Side-chain substitutions in a minibinder against a transthyretin/hydroxyisourate hydrolase domain-containing protein

The target was a transthyretin/hydroxyisourate hydrolase domain-containing protein from Actinomycetes.

Target sequence: MKLSIHITDSAFGVAAADVDVLLRCHVDGGWKDLVRGRTGADGTLAVWSGAPLESGVYQLVCDLDGYYAILGTVPLHPRAIVEFRVSDPVADLHLPLVVSSHSCLSYRGVS

Starting binder sequence: HSKSGYFLELKVYVEKDDDFTQYRVSVRSNSKEVLEKFEKEAEKYTEEQDVPAAIYISPDPLGNYYLNVNVNTEDLFKILKEFFEKLIEEELQ

The two are predicted to dock like this:
């Protein structure tokens, strides 16, 4: 299974590079951190590759404060959190995220 | 590697935060192209070996690049370190 995210900065029409992304799994009463990475120059990250994710509820936590600090802006949303369900642990999942200093938009991409 | 004018350097990191430990195996090079090749090999290897990993290429401030592979157990870290050691050795032959 491959879980990937693609972050685009809509304010500048460019890929959002070097954004810190944390994957965590919903567990009894909270969240368990699984792995962390950063988006590349094209704004993409293969955040989970190799083994299937177990069925469940997950979050990608994207650090917008860190990203926009380099751009000299304080974003309305300090983090973008994309919560999603994994129902088929072998299916690939691609999650586009479009951000600006004032907005976040996510949707399911083509796997 | 001397023929192509690029270098390959293995680096390892351990990151701890409360209840979270992450291990990173990184390959540094001045060649983004060779690291993209290694990225494809790492994706194939992690899929074949059932190794869950975050995989990405990042630039450094000096104009070089890092291929990074992050895992959450020491056993997976040792497997990836050995894999990249062999991959580097084969590339330099």
């Amino acid at each position: 299974m491959k879980l990937s995210i693609h972050i685009t900065d809509s304010a500048f029409g460019v890929a959002a590079a070097d954004v810190d992304v944390l994957l965590r799994c919903h567990v009894d009463g909270g969240w368990k951190d699984l792995v962390r990475g950063r988006t590349g120059a094209d704004g993409t990250l293969a955040v989970w590759s190799g083994a299937p994710l177990e069925s469940g509820v997950y979050q990608l936590v994207c650090d917008l404060d860190g990203y926009y600090a380099i751009l000299g802006t304080v974003p309305l949303h300090p983090r973008a959190i994309v919560e999603f369900r994994v129902s088929d642990p072998v299916a690939d999942l691609h999650l586009p995220l479009v951000v600006s200093s004032h907005s976040c938009l996510s949707y399911r991409g083509v796997s | 590697h001397s023929k192509s004018g690029y270098f390959l350097e293995l680096k390892v990191y351990v990151e701890k935060d409360d209840d979270f430990t992450q291990y990173r195996v990184s390959v540094r090079s001045n060649s983004k192209e060779v690291l993209e090749k290694f990225e494809k090999e790492a994706e194939k290897y992690t899929e074949e070996q059932d190794v869950p990993a975050a995989i990405y290429i990042s630039p450094d401030p000096l104009g070089n690049y890092y291929l990074n592979v992050n895992v959450n157990t020491e056993d997976l870290f040792k497997i990836l370190k050995e894999f990249f050691e062999k991959l580097i050795e084969e590339e330099l032959q």

All structures and binding outcomes here came from computed models of the complex, not from measurements.

Round 1. The substitution N72→Y replaced a binder loop asparagine that hydrogen-bonded to the backbone of target L34. For binding to the target, it was predicted to be harmful, and the starting design remained the baseline. The variant could not be placed reliably, so its contacts were unknown. The bulkier tyrosine may have been unable to reproduce the bond.

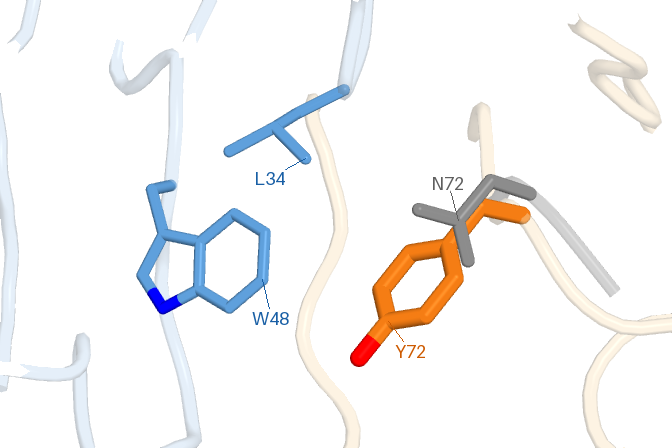
N72→Y beside target L34 and W48, with the old side chain gray, the new one orange and target residues blue. Throughout, dashed lines are the polar contacts of just the one model drawn; the text goes by what most predictions agree on, which may be fewer bonds.

Round 2. In F20→L/T46→S/Y56→S, the binder's phenylalanine had rested against target D33, L34 and V35, its threonine had grazed target S49 and G50, and its tyrosine had covered target G37, R38 and L45. Predicted binding went down against the baseline, and the set was dropped. No trustworthy arrangement emerged. Losing both aromatic rings plausibly removed too much packing surface, though no substitution could be blamed individually.

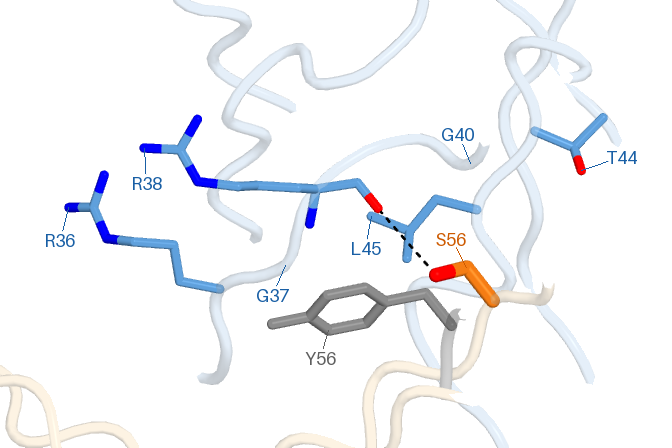
Y56→S with target R36, G37, R38, G40, T44 and L45.

Round 3. N70→Q lengthened a side chain on binder strand 5 that hydrogen-bonded to the backbone of target R36. Given this substitution, binding was expected to be diminished, so N70 stayed. The binder's placement became uncertain. Glutamine carries the same amide one carbon farther out, which suggested that reach mattered here.

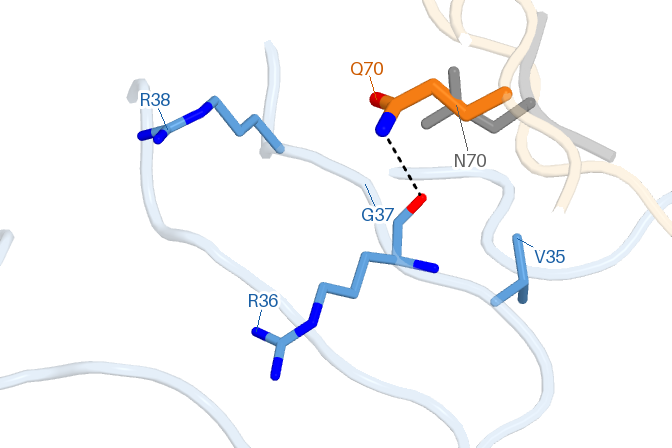
N70→Q with target V35, R36, G37 and R38.

Round 4. Y56→W enlarged the ring on binder strand 4 that lay against target G37, R38 and L45. In the model, this variant engaged the target more strongly than the baseline did, and took its place. Tryptophan met the same residues, while binder F20 gained contact with target L22. The broader indole probably covered more of the surface that a glycine leaves exposed.

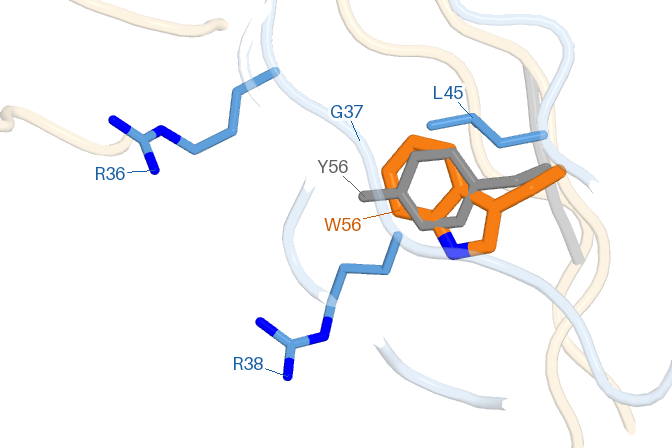
Y56→W with target R36, G37, R38 and L45.

Round 5. D17→M/I57→F/N70→H altered three binder strands. The aspartate had formed a salt bridge with target R36, the isoleucine had brushed target G40 and A41, and the asparagine had bonded to the target's R36 backbone. Affinity was predicted to decrease sharply, and the baseline stood. Without a dependable complex the cause remained open, but disturbing both polar links to target R36 was a reasonable suspect.

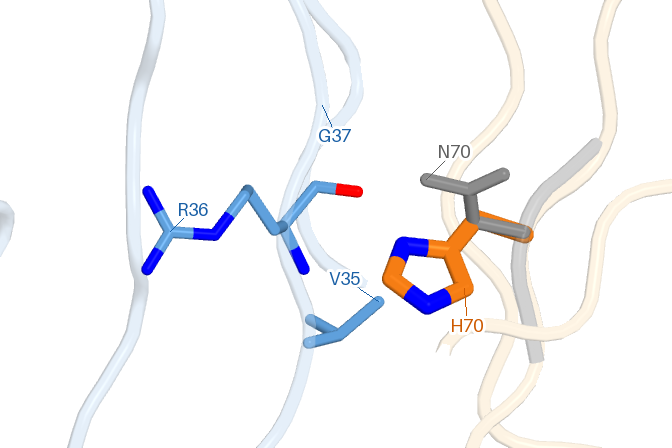
N70→H, superimposed on the earlier design's pose, with target V35, R36 and G37.

Round 6. E47→Q/P59→K/L80→I changed a glutamate on binder helix 1 that only skimmed target G50, plus residues on strand 4 and helix 2 with no lasting target contact. For predicted binding, the set was highly beneficial, and all three entered the baseline. Binder Q47 nestled against target M1, S49 and G50 and hydrogen-bonded to that serine, as binder T46 now did too. Binder E43 gained packing with target K2, although binder P52 left target A51. The new lysine scarcely reached target A41, and the isoleucine stayed off the interface. A neutral amide may have let helix 1 settle closer, and removing proline may have regularized strand 4, but these effects were not separated.

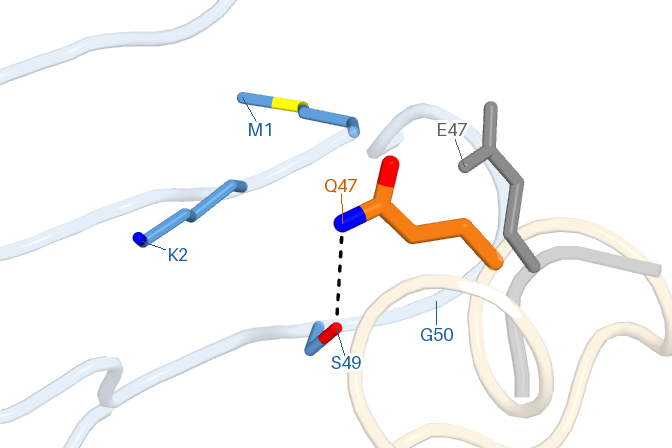
E47→Q with target M1, K2, S49 and G50.

Round 7. V12→E/Y45→F/I88→V involved binder strand 2, helix 1 and helix 2, at positions with no consistent target contact. Computed binding went up against the baseline, and all three were carried forward. The new residues made no steady contact either, so the contacts did not explain the gain.

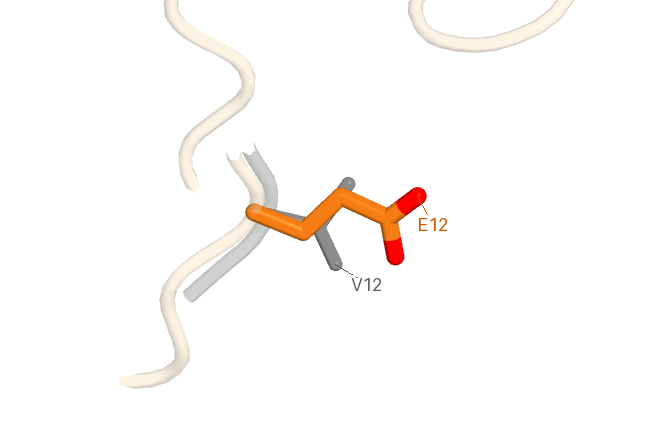
V12→E, with no target residue near enough to be drawn.

Round 8. Before F20→L/Q47→F/P52→I, the binder's phenylalanine touched target L22, D33, L34 and V35, its glutamine held target M1, S49 and G50, and its loop proline leaned on target W48. The model expected diminished binding, and the set was discarded. Leucine retained only target D33 and V35, the new phenylalanine met target W48 and G50, and isoleucine shifted to target V35. New backbone bonds formed nearby, but binder positions 43, 46 and 47 lost their hydrogen bonds to target S49, which likely outweighed that gain.

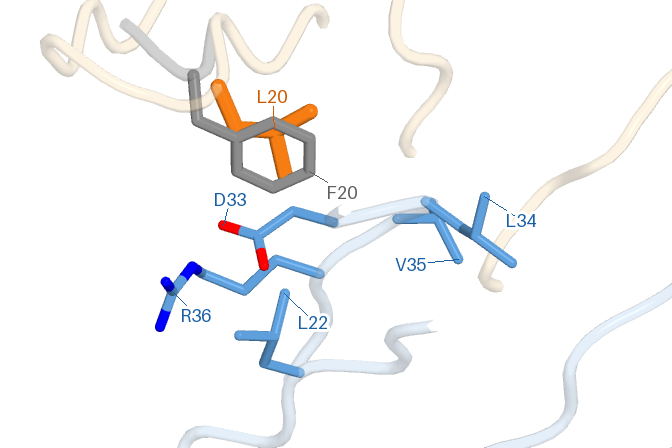
F20→L with target L22, D33, L34, V35 and R36.

Round 9. W56→Y restored the binder's original tyrosine where tryptophan now spanned target G37, R38, G40 and L45. The modelled variant engaged the target far less strongly than the baseline did, so W56 was kept. Tyrosine missed target G40. Binder A54 gained packing with target V35, but binder F20, Q22 and E43 lost theirs with target L22, V35 and K2, respectively. Together with round 4, this suggested that the larger ring helped seat the wider interface.

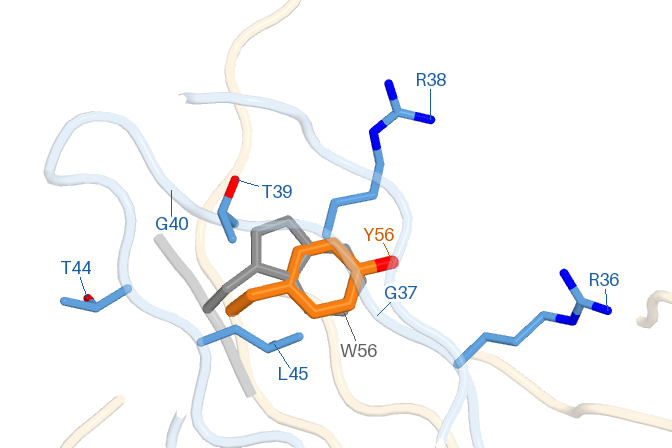
W56→Y with target R36 through G40, T44 and L45.

Round 10. E15→D/F20→L/Q22→N made three binder side chains smaller. The glutamate had no regular target partner, the phenylalanine lay on target L22 and D33 through V35, and the glutamine touched target V35 and R36, bonding to the latter's backbone. Affinity was predicted to stay roughly put, and the baseline was unchanged. Leucine lost target L22, while asparagine kept only packing against target R36. The forfeited strand 3 contacts therefore seemed to contribute little.

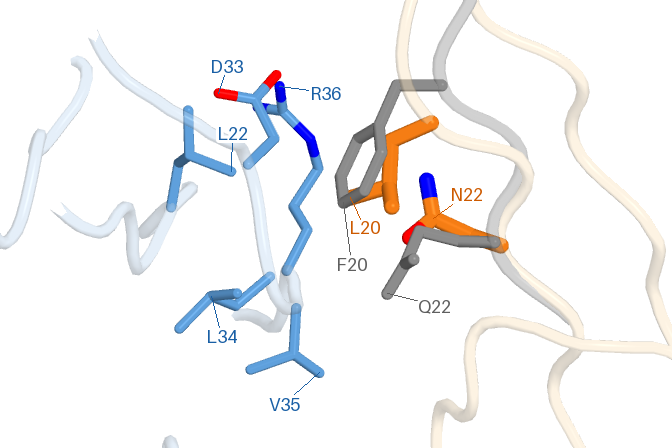
F20→L/Q22→N with target L22, D33, L34, V35 and R36.

Round 11. T46→V/D50→G/N72→L removed polar binder side chains that hydrogen-bonded, respectively, to target S49 and the backbones of target A51 and L34. For binding, the combination was predicted to be very harmful and was not kept. Valine lay against target S49 and G50, glycine hardly reached the target, and leucine met target V35 and W48. Despite some added contacts elsewhere, binder E43 also lost its bond to target S49. Nonpolar contact apparently could not repay the missing hydrogen bonds.

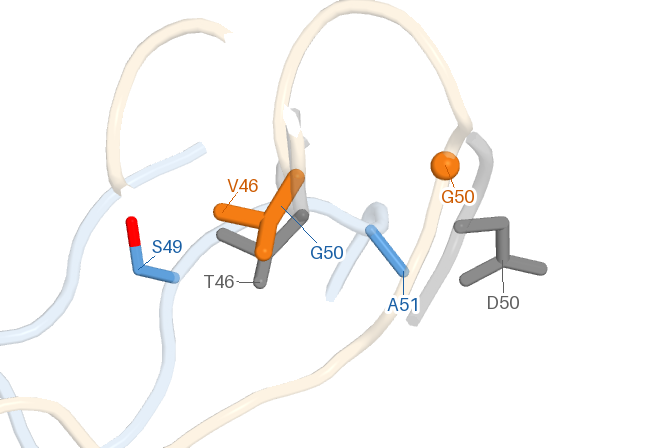
T46→V/D50→G with target S49, G50 and A51.

Round 12. Q22→S shortened the binder glutamine that touched target V35 and R36 and bonded to the arginine's backbone. Given serine, the model expected essentially unaltered binding, and the baseline retained Q22. Serine made only glancing contact with target R36, while binder F20 traded target L22 for R36. As in round 10, the glutamine's hydrogen bond appeared dispensable.

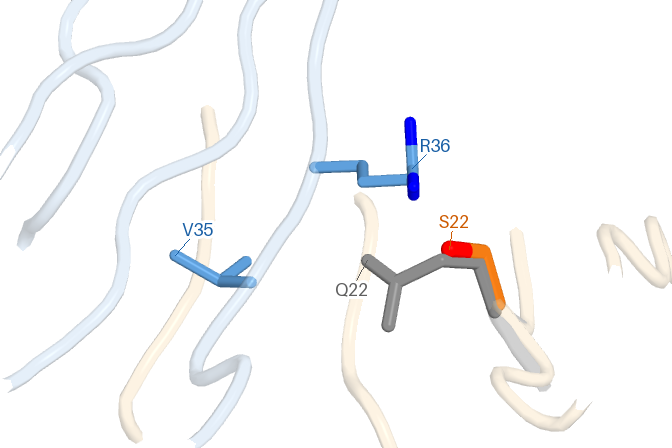
Q22→S with target V35 and R36.

Round 13. K40→N/Q47→E/I55→V changed a binder lysine without stable target contact, the glutamine bonded to target S49, and a strand 4 isoleucine that touched that serine and paired backbones with target A46. Predicted binding fell far below the baseline, which stood. Valine preserved the backbone pairing but not the serine contact, and glutamate merely grazed target G50. Binder E43 and T46 also lost their bonds to target S49. This resembled round 6 in reverse, perhaps because glutamate adds charge and lacks glutamine's hydrogen-bond donor, though the other substitutions may have contributed.

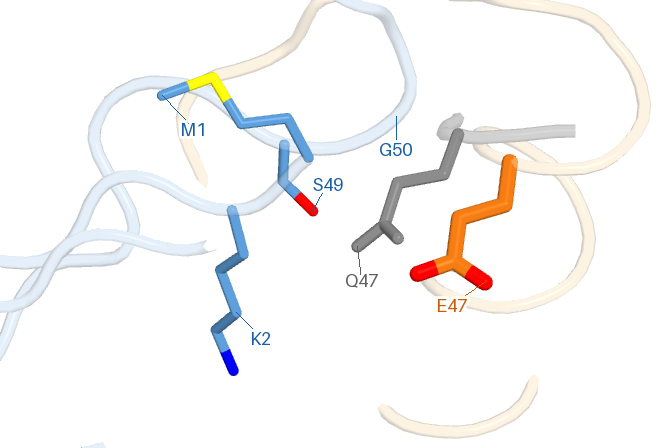
Q47→E with target M1, K2, S49 and G50.

Round 14. Q47→W changed only the binder glutamine that fitted against target M1, S49 and G50. The variant was computed to engage the target much less strongly than the baseline did, so Q47 stayed. Tryptophan still reached target M1 and G50, and binder V51 gained a backbone bond to that glycine, but binder positions 43, 46 and 47 lost their bonds to target S49. Since phenylalanine and glutamate had accompanied the same loss, glutamine's amide probably supported the whole network.

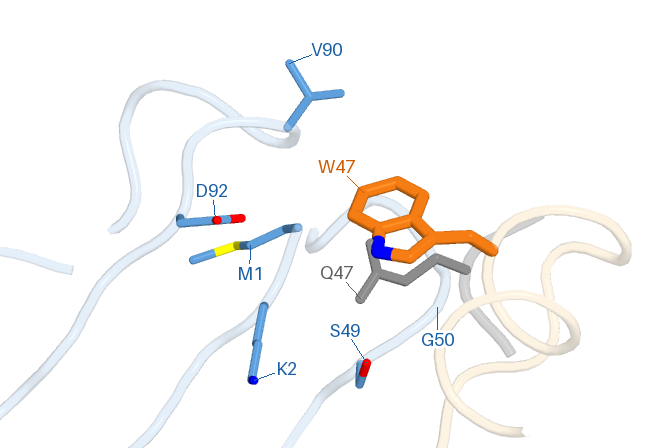
Q47→W with target M1, K2, S49, G50, V90 and D92.

Round 15. D17→W/K40→Q/I55→V replaced the binder's salt-bridge partner for target R36, the helix 1 lysine outside the interface, and the isoleucine beside target A46 and S49. Affinity was expected to decrease greatly, and none was adopted. Tryptophan lay against target R36 without offsetting its charge, and binder D19 came near the like-charged target D33. Valine kept the backbone bond, but binder positions 46, 47 and 55 lost packing with target S49. Poorer electrostatics, a looser fit around the serine, or both could have been responsible.

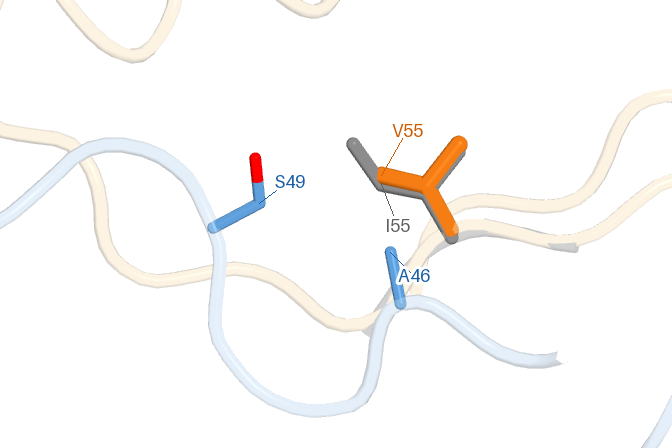
I55→V with target A46 and S49.

Round 16. In E43→T/A54→F/I55→Y, the binder's glutamate had made a salt bridge with target K2 and a backbone hydrogen bond with target S49. The alanine had touched target V47, and the isoleucine had paired with target A46. For modelled binding, the set was severely harmful and was rejected. No reliable binding geometry was found. The large rings may have crowded the strand pairing, and threonine could not supply the lost charge.

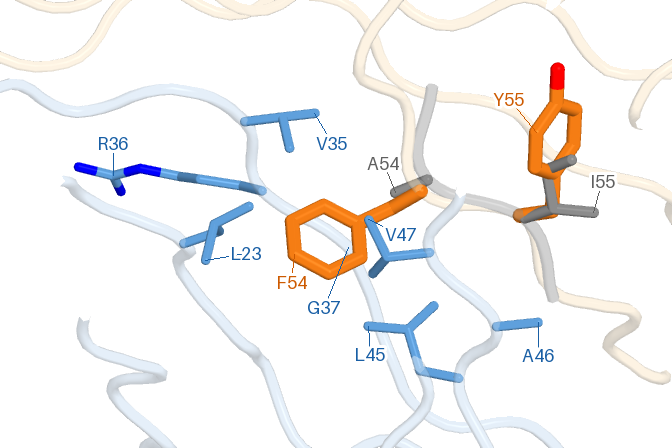
A54→F/I55→Y with target L23, V35 through G37, and L45 through V47.

Round 17. Q22→E/T46→N/K59→R changed the binder's glutamine at target V35 and R36, its threonine bonded to target S49, and its lysine at the edge of target A41. Predicted binding was down against the baseline, and the set was left out. Glutamate only brushed target R36, asparagine only brushed target G50, and arginine found no steady partner. Binder D17 also lost its salt bridge to target R36. Because position 22 had tolerated other residues, losing the threonine's bond was a plausible cause, although the new negative charge could also have mattered.

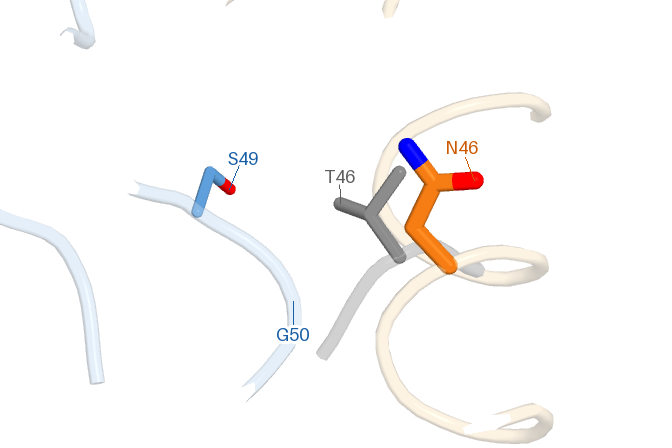
T46→N with target S49 and G50.

The best design overall was the baseline established in round 7. It carried V12→E/Y45→F/E47→Q/Y56→W/P59→K/L80→I/I88→V, had a confidently modelled interface, and was predicted to bind far better than the starting design.

Final binder sequence: HSKSGYFLELKEYVEKDDDFTQYRVSVRSNSKEVLEKFEKEAEKFTQEQDVPAAIWISKDPLGNYYLNVNVNTEDLFKIIKEFFEKLVEEELQ

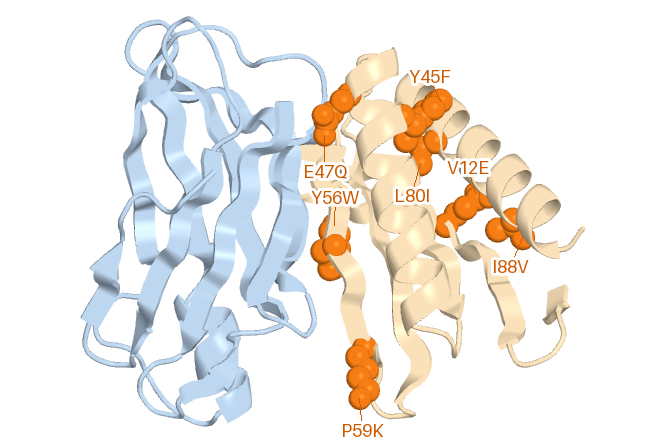
The final complex, with the target pale blue, the binder pale orange and side chains that differ from the start as orange spheres.

For this target, the predictions favored a binder whose strand 4 made backbone hydrogen bonds through A53, I55 and I57 to target S49, A46 and A41, respectively. The clearest side-chain preferences were tryptophan at binder position 56, spread over target G37, R38, G40 and L45, and glutamine at position 47, which joined binder E43 and T46 around target S49. Short amides at binder positions 70 and 72 suited the backbone of target R36 and L34.

Evidence from combined substitutions was less direct, but favored keeping the binder's acidic D17 and E43 opposite target R36 and K2, along with its hydrogen-bonding T46 and D50, small A54 and hydrophobic I55. Binder position 22 tolerated smaller neutral polar residues, and position 20 accepted leucine in one combination. The predictions argued against crowding the paired strand, shrinking the ring at position 56, or exchanging the polar side chains around target S49 for hydrophobic bulk.